# Reshaping a nanobody against a yeast HPt domain

The nanobody in this study covered a largely helical surface of an HPt domain-containing protein from Saccharomycetaceae, where hydrophobic and polar side chains lay beside an acidic stretch.

Target sequence: MISNIPTEVIDWSILNEIISMDEDDPEFSKMLIRQYIEQVTTTFNDIGNELDTTKDLNKLNSLGHFLKGSSATLGLQRIAWVCERIQNLGKKRSAGLDEGTVKDDQYYLDLIREALKEAKVEFILAKKELHDYYKTDF

Starting nanobody: QVQLVESGGGLVQAGGSLRLSCAASGFTISGNINAWFRRAPGKEREFVAAIVGDDDKTFYTDSVKGRFTISRDHAKNTVSLQMNSLRPEDTAVYYCATLVLKPFRFYWGQGTRVTVSA

Co-folded model of the target and the binder:
Amino acid sequence: MISNIPTEVIDWSILNEIISMDEDDPEFSKMLIRQYIEQVTTTFNDIGNELDTTKDLNKLNSLGHFLKGSSATLGLQRIAWVCERIQNLGKKRSAGLDEGTVKDDQYYLDLIREALKEAKVEFILAKKELHDYYKTDF
Amino acid sequence: QVQLVESGGGLVQAGGSLRLSCAASGFTISGNINAWFRRAPGKEREFVAAIVGDDDKTFYTDSVKGRFTISRDHAKNTVSLQMNSLRPEDTAVYYCATLVLKPFRFYWGQGTRVTVSA
């Protein structure tokens, strides 16, 4: 059972450490955020394609792990929380009541598809907060 | 295994200079962001300098501009911080850091102590 989704979209204490590297013009932190957004967009597409084609749970575990790590590093804690679920589902692990019971692959694939939808929502919310801070589109 | 090892710290008089070095192993510094942070006694860790991209573009916190120079040697896989005109306020443990960009991940060295005496 996943106990606590973070309340705030962005942990600003983490992201502010990166922002502290900026000079008067926030060119440095903006560049990092644009690279992160590109990586997430590409990886969401890779997850979707994997779910539609090869359906390799180990690959989905790796992609979830990738997104979790990158998102947590930038303080995007709600995205990281959802991507941890994708990571765990790719290992055939789900929190809560079905612990200790292994289902077939399709059970986990369906849950990953739902988590991907949730991750995309959190990504939109994160981009909105970043837009509001930087006064620019990402 | 990824490792960052700082060296070059020590005791120096105000107005003096030190050169810190950071040796990277287990990855190449090219294509990543290399930075120096510092933690003064009783204070939070703060950014000092970073070097980014193929053109080695540099960034500095305001208090060190004109006094500190970050550089890196891609062939030797090392990052350096030249610290000139040192002040007692520069006293801190200095950490080499790398922000790997795929996936986003910080790696930290263990730090090297710099003490600037009045």
């Amino acid at each position: 059972m996943i106990s606590n989704i973070p309340t705030e979209v962005i942990d600003w204490s983490i992201l502010n450490e990166i922002i502290s590297m900026d000079e008067d013009d926030p060119e440095f932190s903006k560049m990092l955020i644009r690279q992160y957004i590109e990586q997430v967009t590409t990886t969401f597409n890779d997850i979707g394609n994997e779910l539609d084609t090869t359906k390799d749970l180990n690959k989905l575990n790796s992609l979830g792990h990738f997104l979790k790590g990158s998102s947590a590093t930038l303080g995007l804690q709600r995205i990281a929380w959802v991507c941890e679920r994708i990571q765990n589902l790719g290992k055939k692990r789900s929190a809560g009541l079905d612990e200790g019971t292994v289902k077939d692959d399709q059970y986990y694939l369906d849950l990953i598809r739902e988590a991907l939808k949730e991750a995309k929502v959190e990504f939109i919310l994160a981009k909105k907060e970043l837009h509001d801070y930087y006064k620019t589109d990402f | 295994q990824v490792q960052l090892v700082e060296s070059g710290g020590g005791l120096v008089q105000a107005g003096g200079s030190l050169r810190l070095s950071c040796a990277a192993s287990g990855f190449t510094i090219s294509g990543n962001i290399n930075a120096w942070f510092r933690r003064a006694p009783g204070k939070e860790r703060e950014f000092v300098a970073a070097i980014v991209g193929d053109d080695d573009k540099t960034f500095y916190t305001d208090s060190v501009k004109g006094r500190f120079t970050i550089s890196r040697d891609h062939a030797k896989n090392t990052v350096s911080l030249q610290m000139n005109s040192l002040r007692p306020e520069d006293t801190a443990v200095y950490y080499c850091a790398t922000l790997v960009l795929k996936p986003f991940r910080f790696y930290w060295g263990q730090g090297t102590r710099v003490t600037v005496s009045a």

Numbering is sequential along each chain and follows no antibody scheme. Initially, the binder's CDR3 reached target L32, Y36, F66 and T73, CDR1 and CDR2 met F28, and the framework covered E17, S20 and M21.

Each candidate was made from the best design so far, called the template, and compared with it. All structures and outcomes were computed, and none came from a laboratory measurement.

## 1. F104→Q

The predicted interaction of the F104→Q candidate lost strength against the template. In CDR3, F104 had nestled among target L32, Q35, Y36, Q39, S70, T73 and L74. The candidate could not be placed reliably, but a polar amide plausibly suited this partly hydrophobic pocket poorly.

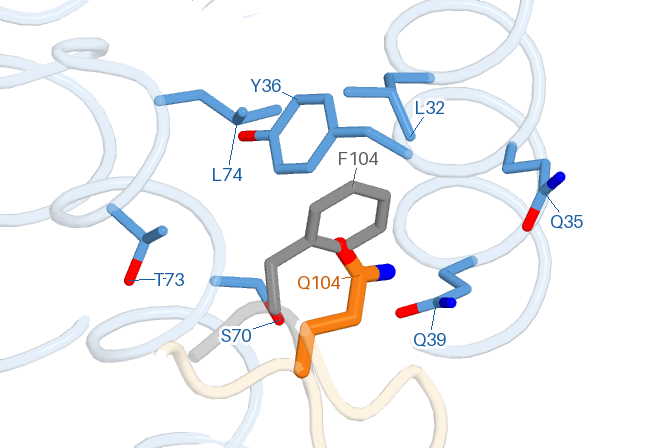
F104→Q overlaid on the template's pose, with the old side chain gray, the new one orange and target residues, including L32, Y36 and T73, blue. Throughout, dashed lines are the polar contacts of just the one model drawn; the text follows the consensus of the predictions, so the two can differ.

## 2. D54→K, D55→G and L101→K

Introducing D54→K, D55→G and L101→K gave looser predicted binding. Neither CDR2 aspartate had held a consistent contact, while L101 in CDR3 had made a backbone hydrogen bond to target Q39. The new binding arrangement was uncertain, and no single mutation could be blamed.

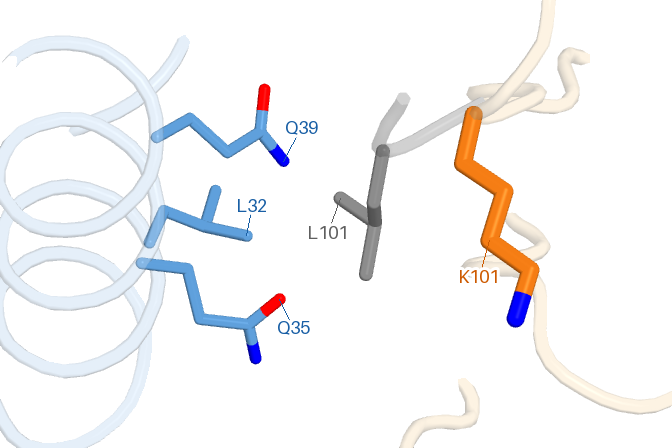
L101→K overlaid on the template's pose, near target L32, Q35 and Q39.

## 3. F104→K

For F104→K, the computed verdict was destabilizing for binding. No dependable pose emerged, but putting a charge where the ring had met target L32, Y36 and L74 probably carried a cost, since lysine must shed water to be buried.

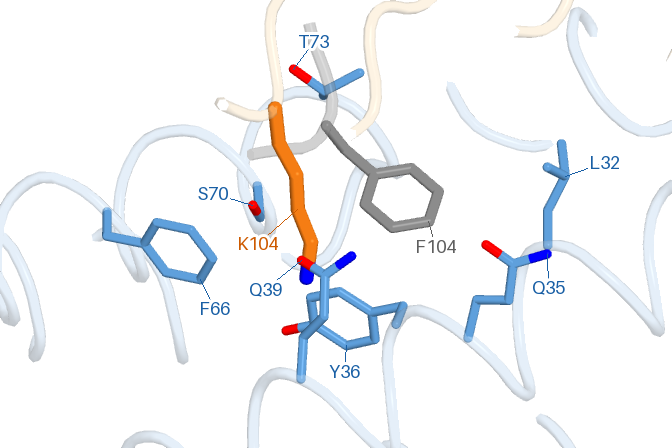
F104→K overlaid on the template's pose, near target L32, Y36 and F66.

## 4. F104→I

F104→I was predicted to make a better binder and became the template. Isoleucine kept the ring's packing partners except target Q39, along with the backbone hydrogen bonds to S70 and T73. Elsewhere, binder K65 gained a salt bridge to target E23, while binder I33 and F106 lost touch with L32 and M21, respectively. A smaller, branched hydrophobic side chain may have fitted the pocket more comfortably.

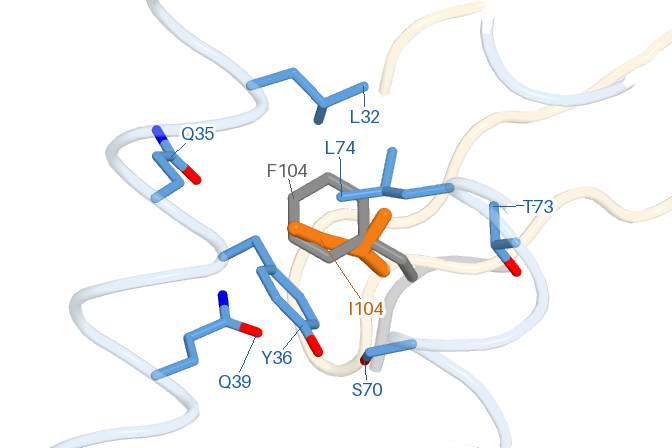
F104→I among target L32, Y36, S70, T73 and L74.

## 5. P103→I

Relative to the template, P103→I left the modelled association about the same, so proline stayed. Both residues rested against target F66. Binder L101 and K102 gained backbone hydrogen bonds to target Q35 and Q39, and binder F106 reached T73, but I104 lost its bond to target S70. These shifts may have offset one another.

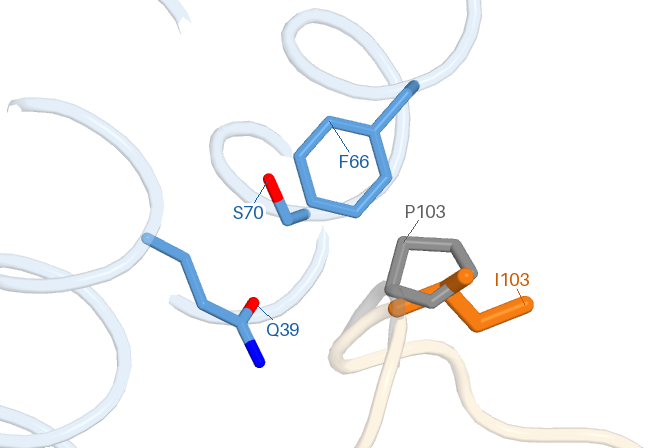
P103→I beside target Q39, F66 and S70.

## 6. I104→N

The I104→N candidate's predicted interaction was far weaker than the template's. Isoleucine had lain against target L32, Y36 and L74, whereas asparagine yielded no trustworthy placement. Since the two are similar in size, polarity was the likely problem.

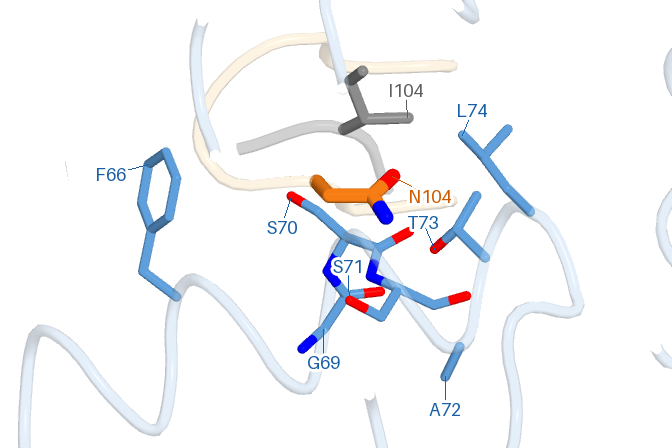
I104→N overlaid on the template's pose, near target S70, T73 and L74.

## 7. V52→K, D55→G and R105→Q

Introducing V52→K, D55→G and R105→Q gave much tighter predicted binding, and all three entered the template. In CDR2, V52 had lacked a stable partner in the preceding template, whereas K52 formed a salt bridge with target D25. Position 55 made no lasting contact either way. In CDR3, R105 had only grazed target H65 and T73, while Q105 settled against G69.

Binder F59 also moved from target E23 to D24 and D25, binder D62 came near the like-charged E23, and I104 lost its backbone bond to target T73. Pairing lysine with the acidic loop was a plausible benefit, but the mutations were not tested separately.

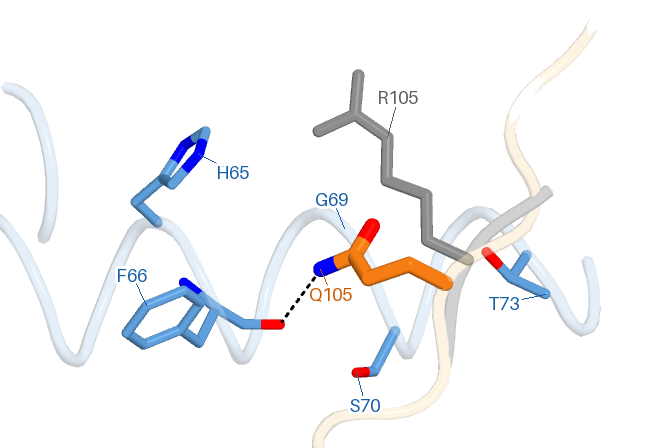
R105→Q near target H65, G69 and T73.

## 8. A35→Y, K102→H and F106→N

Together, A35→Y, K102→H and F106→N were computed to be strongly destabilizing for binding. In CDR1, A35 had brushed target M21, but Y35 found no regular partner. In CDR3, H102 skimmed target Q35 without lysine's faint contact with Q39, and N106 kept packing against T73 but lost I18 and the backbone bond to T73.

Binder F37, F47 and F59 also lost contacts with target M21, S20 and D25, respectively. The bulky tyrosine may have disturbed that face, although its effect was not isolated.

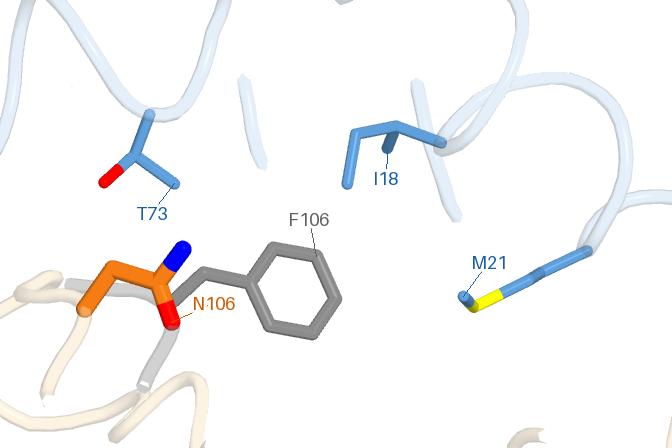
F106→N near target I18, M21 and T73.

## 9. I104→S

I104→S was predicted to make a far worse binder. Isoleucine had contacted target L32, Q35, Y36 and T73, while the serine candidate's position was unresolved. A small, polar side chain probably left the pocket underfilled.

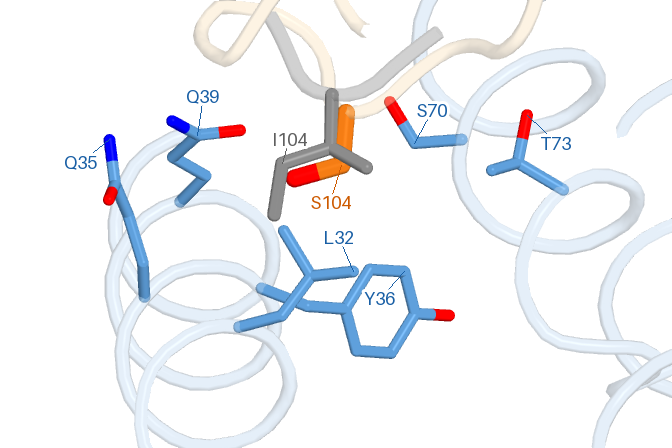
I104→S overlaid on the template's pose, near target L32, Q35, Y36 and T73.

## 10. L101→V, I104→L and F106→N

Relative to the template, L101→V, I104→L and F106→N weakened the modelled association. V101 gained packing against target L32 and Q35 but lost the backbone bond to Q35. L104 gave up those same two residues and reached target L74. N106 held on to target T73 but not I18. With three mutations at once, leucine's own suitability at 104 remained unknown.

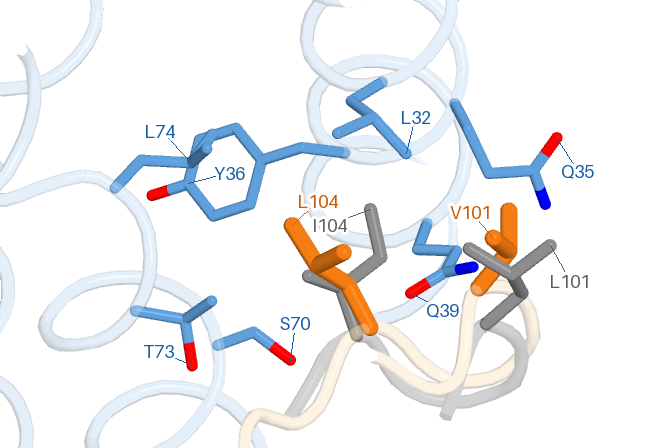
I104→L and L101→V among target L32, Q35, Y36 and L74.

## 11. I104→F

With I104→F, the predicted interaction lost a great deal of strength. The restored ring added packing against target S70 and L74 but gave up Q35 and the backbone bond to Q39. These exchanges hardly explained the size of the drop, but isoleucine had now outperformed phenylalanine in two backgrounds.

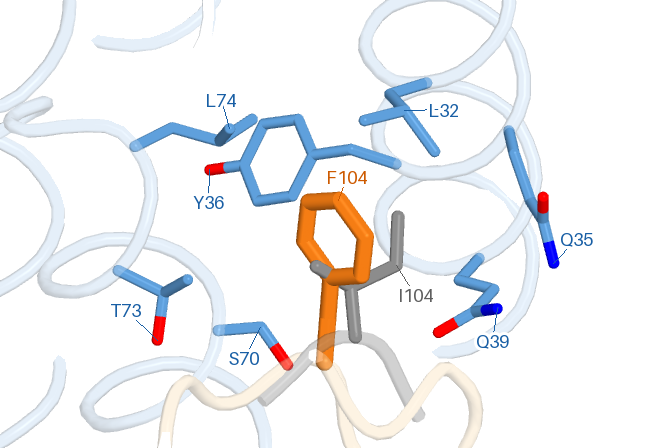
I104→F among target Q35, Y36, Q39, S70 and L74.

## 12. Q105→N

Introducing Q105→N gave looser predicted binding. Glutamine had rested on target G69. The shorter asparagine instead hydrogen-bonded to T73, and binder F106 lost its backbone bond to that residue. The new hydrogen bond apparently did not repay what it displaced.

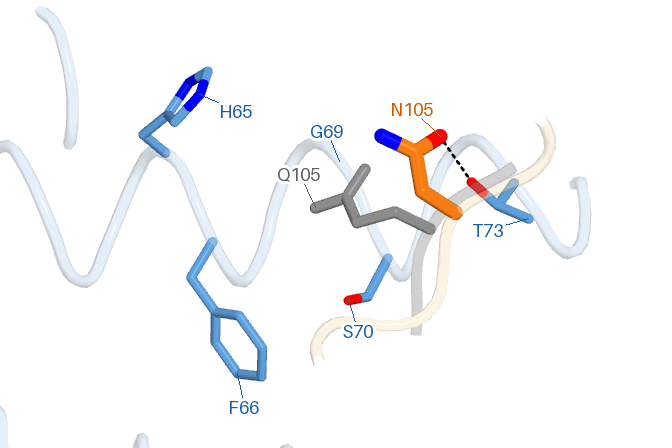
Q105→N near target G69 and T73.

## 13. F106→L

For F106→L, the computed verdict was stabilizing for binding, and the mutation joined the template. Leucine retained the packing and backbone bond with target T73 but no longer reached I18. No new contact explained the gain, though a smaller hydrophobic residue may have been easier to accommodate.

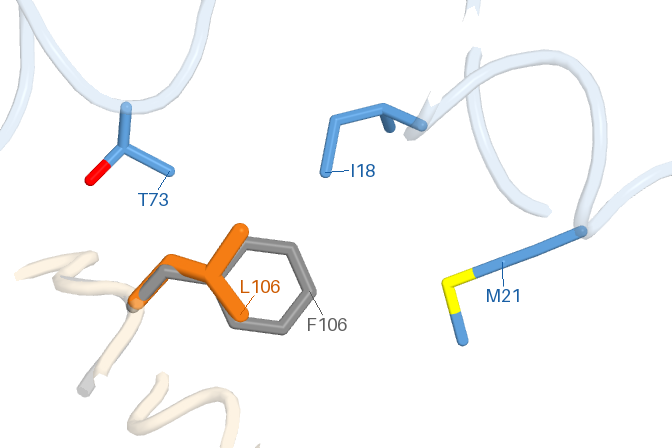
F106→L near target I18, M21 and T73.

## 14. P103→T

P103→T was predicted to make a worse binder. Threonine still touched target F66, and binder I33, L101 and K102 gained contacts. However, binder K52 lost its salt bridge to target D25, and binder F59 and R45 lost packing against D25 and E17. Because isoleucine had been tolerated here earlier, polarity seemed a likelier cause than the loss of proline's rigidity.

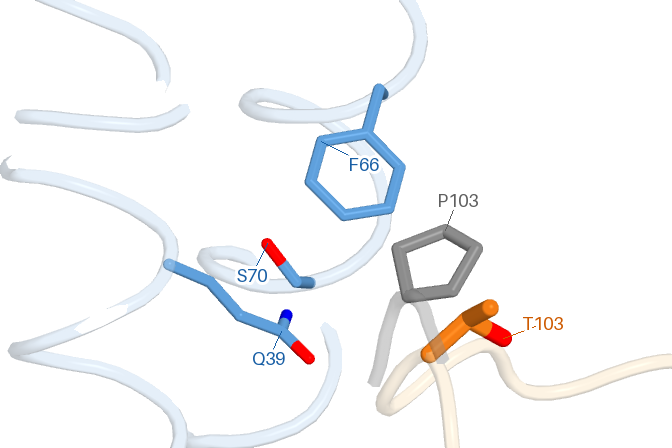
P103→T beside target Q39, F66 and S70.

## 15. F59→R

Relative to the template, F59→R weakened the predicted association. This CDR2 ring had lain against target D24 and D25. Arginine instead contacted D22 and E23, hydrogen-bonding to the D22 backbone. Binder K52 lost both its D25 salt bridge and its F28 contact, and binder R45 lost packing against E17. Even beside an acidic patch, an added positive charge may have disrupted more than it supplied.

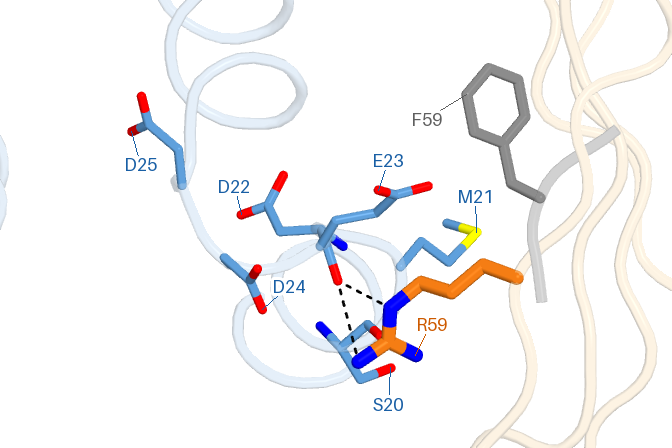
F59→R near target D22, E23, D24 and D25.

## The resulting design

The best design was candidate 13, carrying V52→K, D55→G, F104→I, R105→Q and F106→L. It was predicted to bind far better than the starting nanobody, with a confidently modelled interface.

Final nanobody: QVQLVESGGGLVQAGGSLRLSCAASGFTISGNINAWFRRAPGKEREFVAAIKGDGDKTFYTDSVKGRFTISRDHAKNTVSLQMNSLRPEDTAVYYCATLVLKPIQLYWGQGTRVTVSA

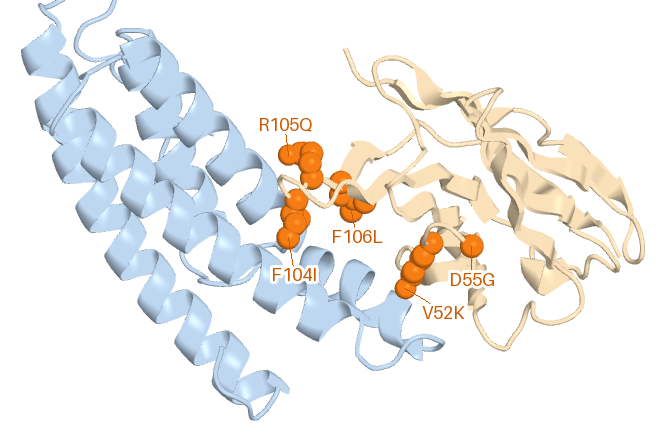
The final complex, with the target pale blue, the binder pale orange and side chains that differ from the start as orange spheres.

## What this target wants from a binder

The predictions favored isoleucine at binder position 104, seated against target L32, Q35, Y36 and T73, with CDR3 backbone hydrogen bonds around it. Nearby, they favored proline or isoleucine at 103 against target F66, glutamine over asparagine at 105 against G69, and leucine over phenylalanine at 106 against T73.

At the target's acidic loop, the preferred design paired binder F59 with a lysine at 52 bridging to D25, although that lysine's benefit was never isolated. Framework residues F37, R45 and F47 covered target E17, S20 and M21, but were not varied.

The predictions argued against polar or charged residues at 104, a return to phenylalanine there, threonine at 103 and arginine at 59. Asparagine at 106 appeared only in losing combinations, so its own effect remained uncertain.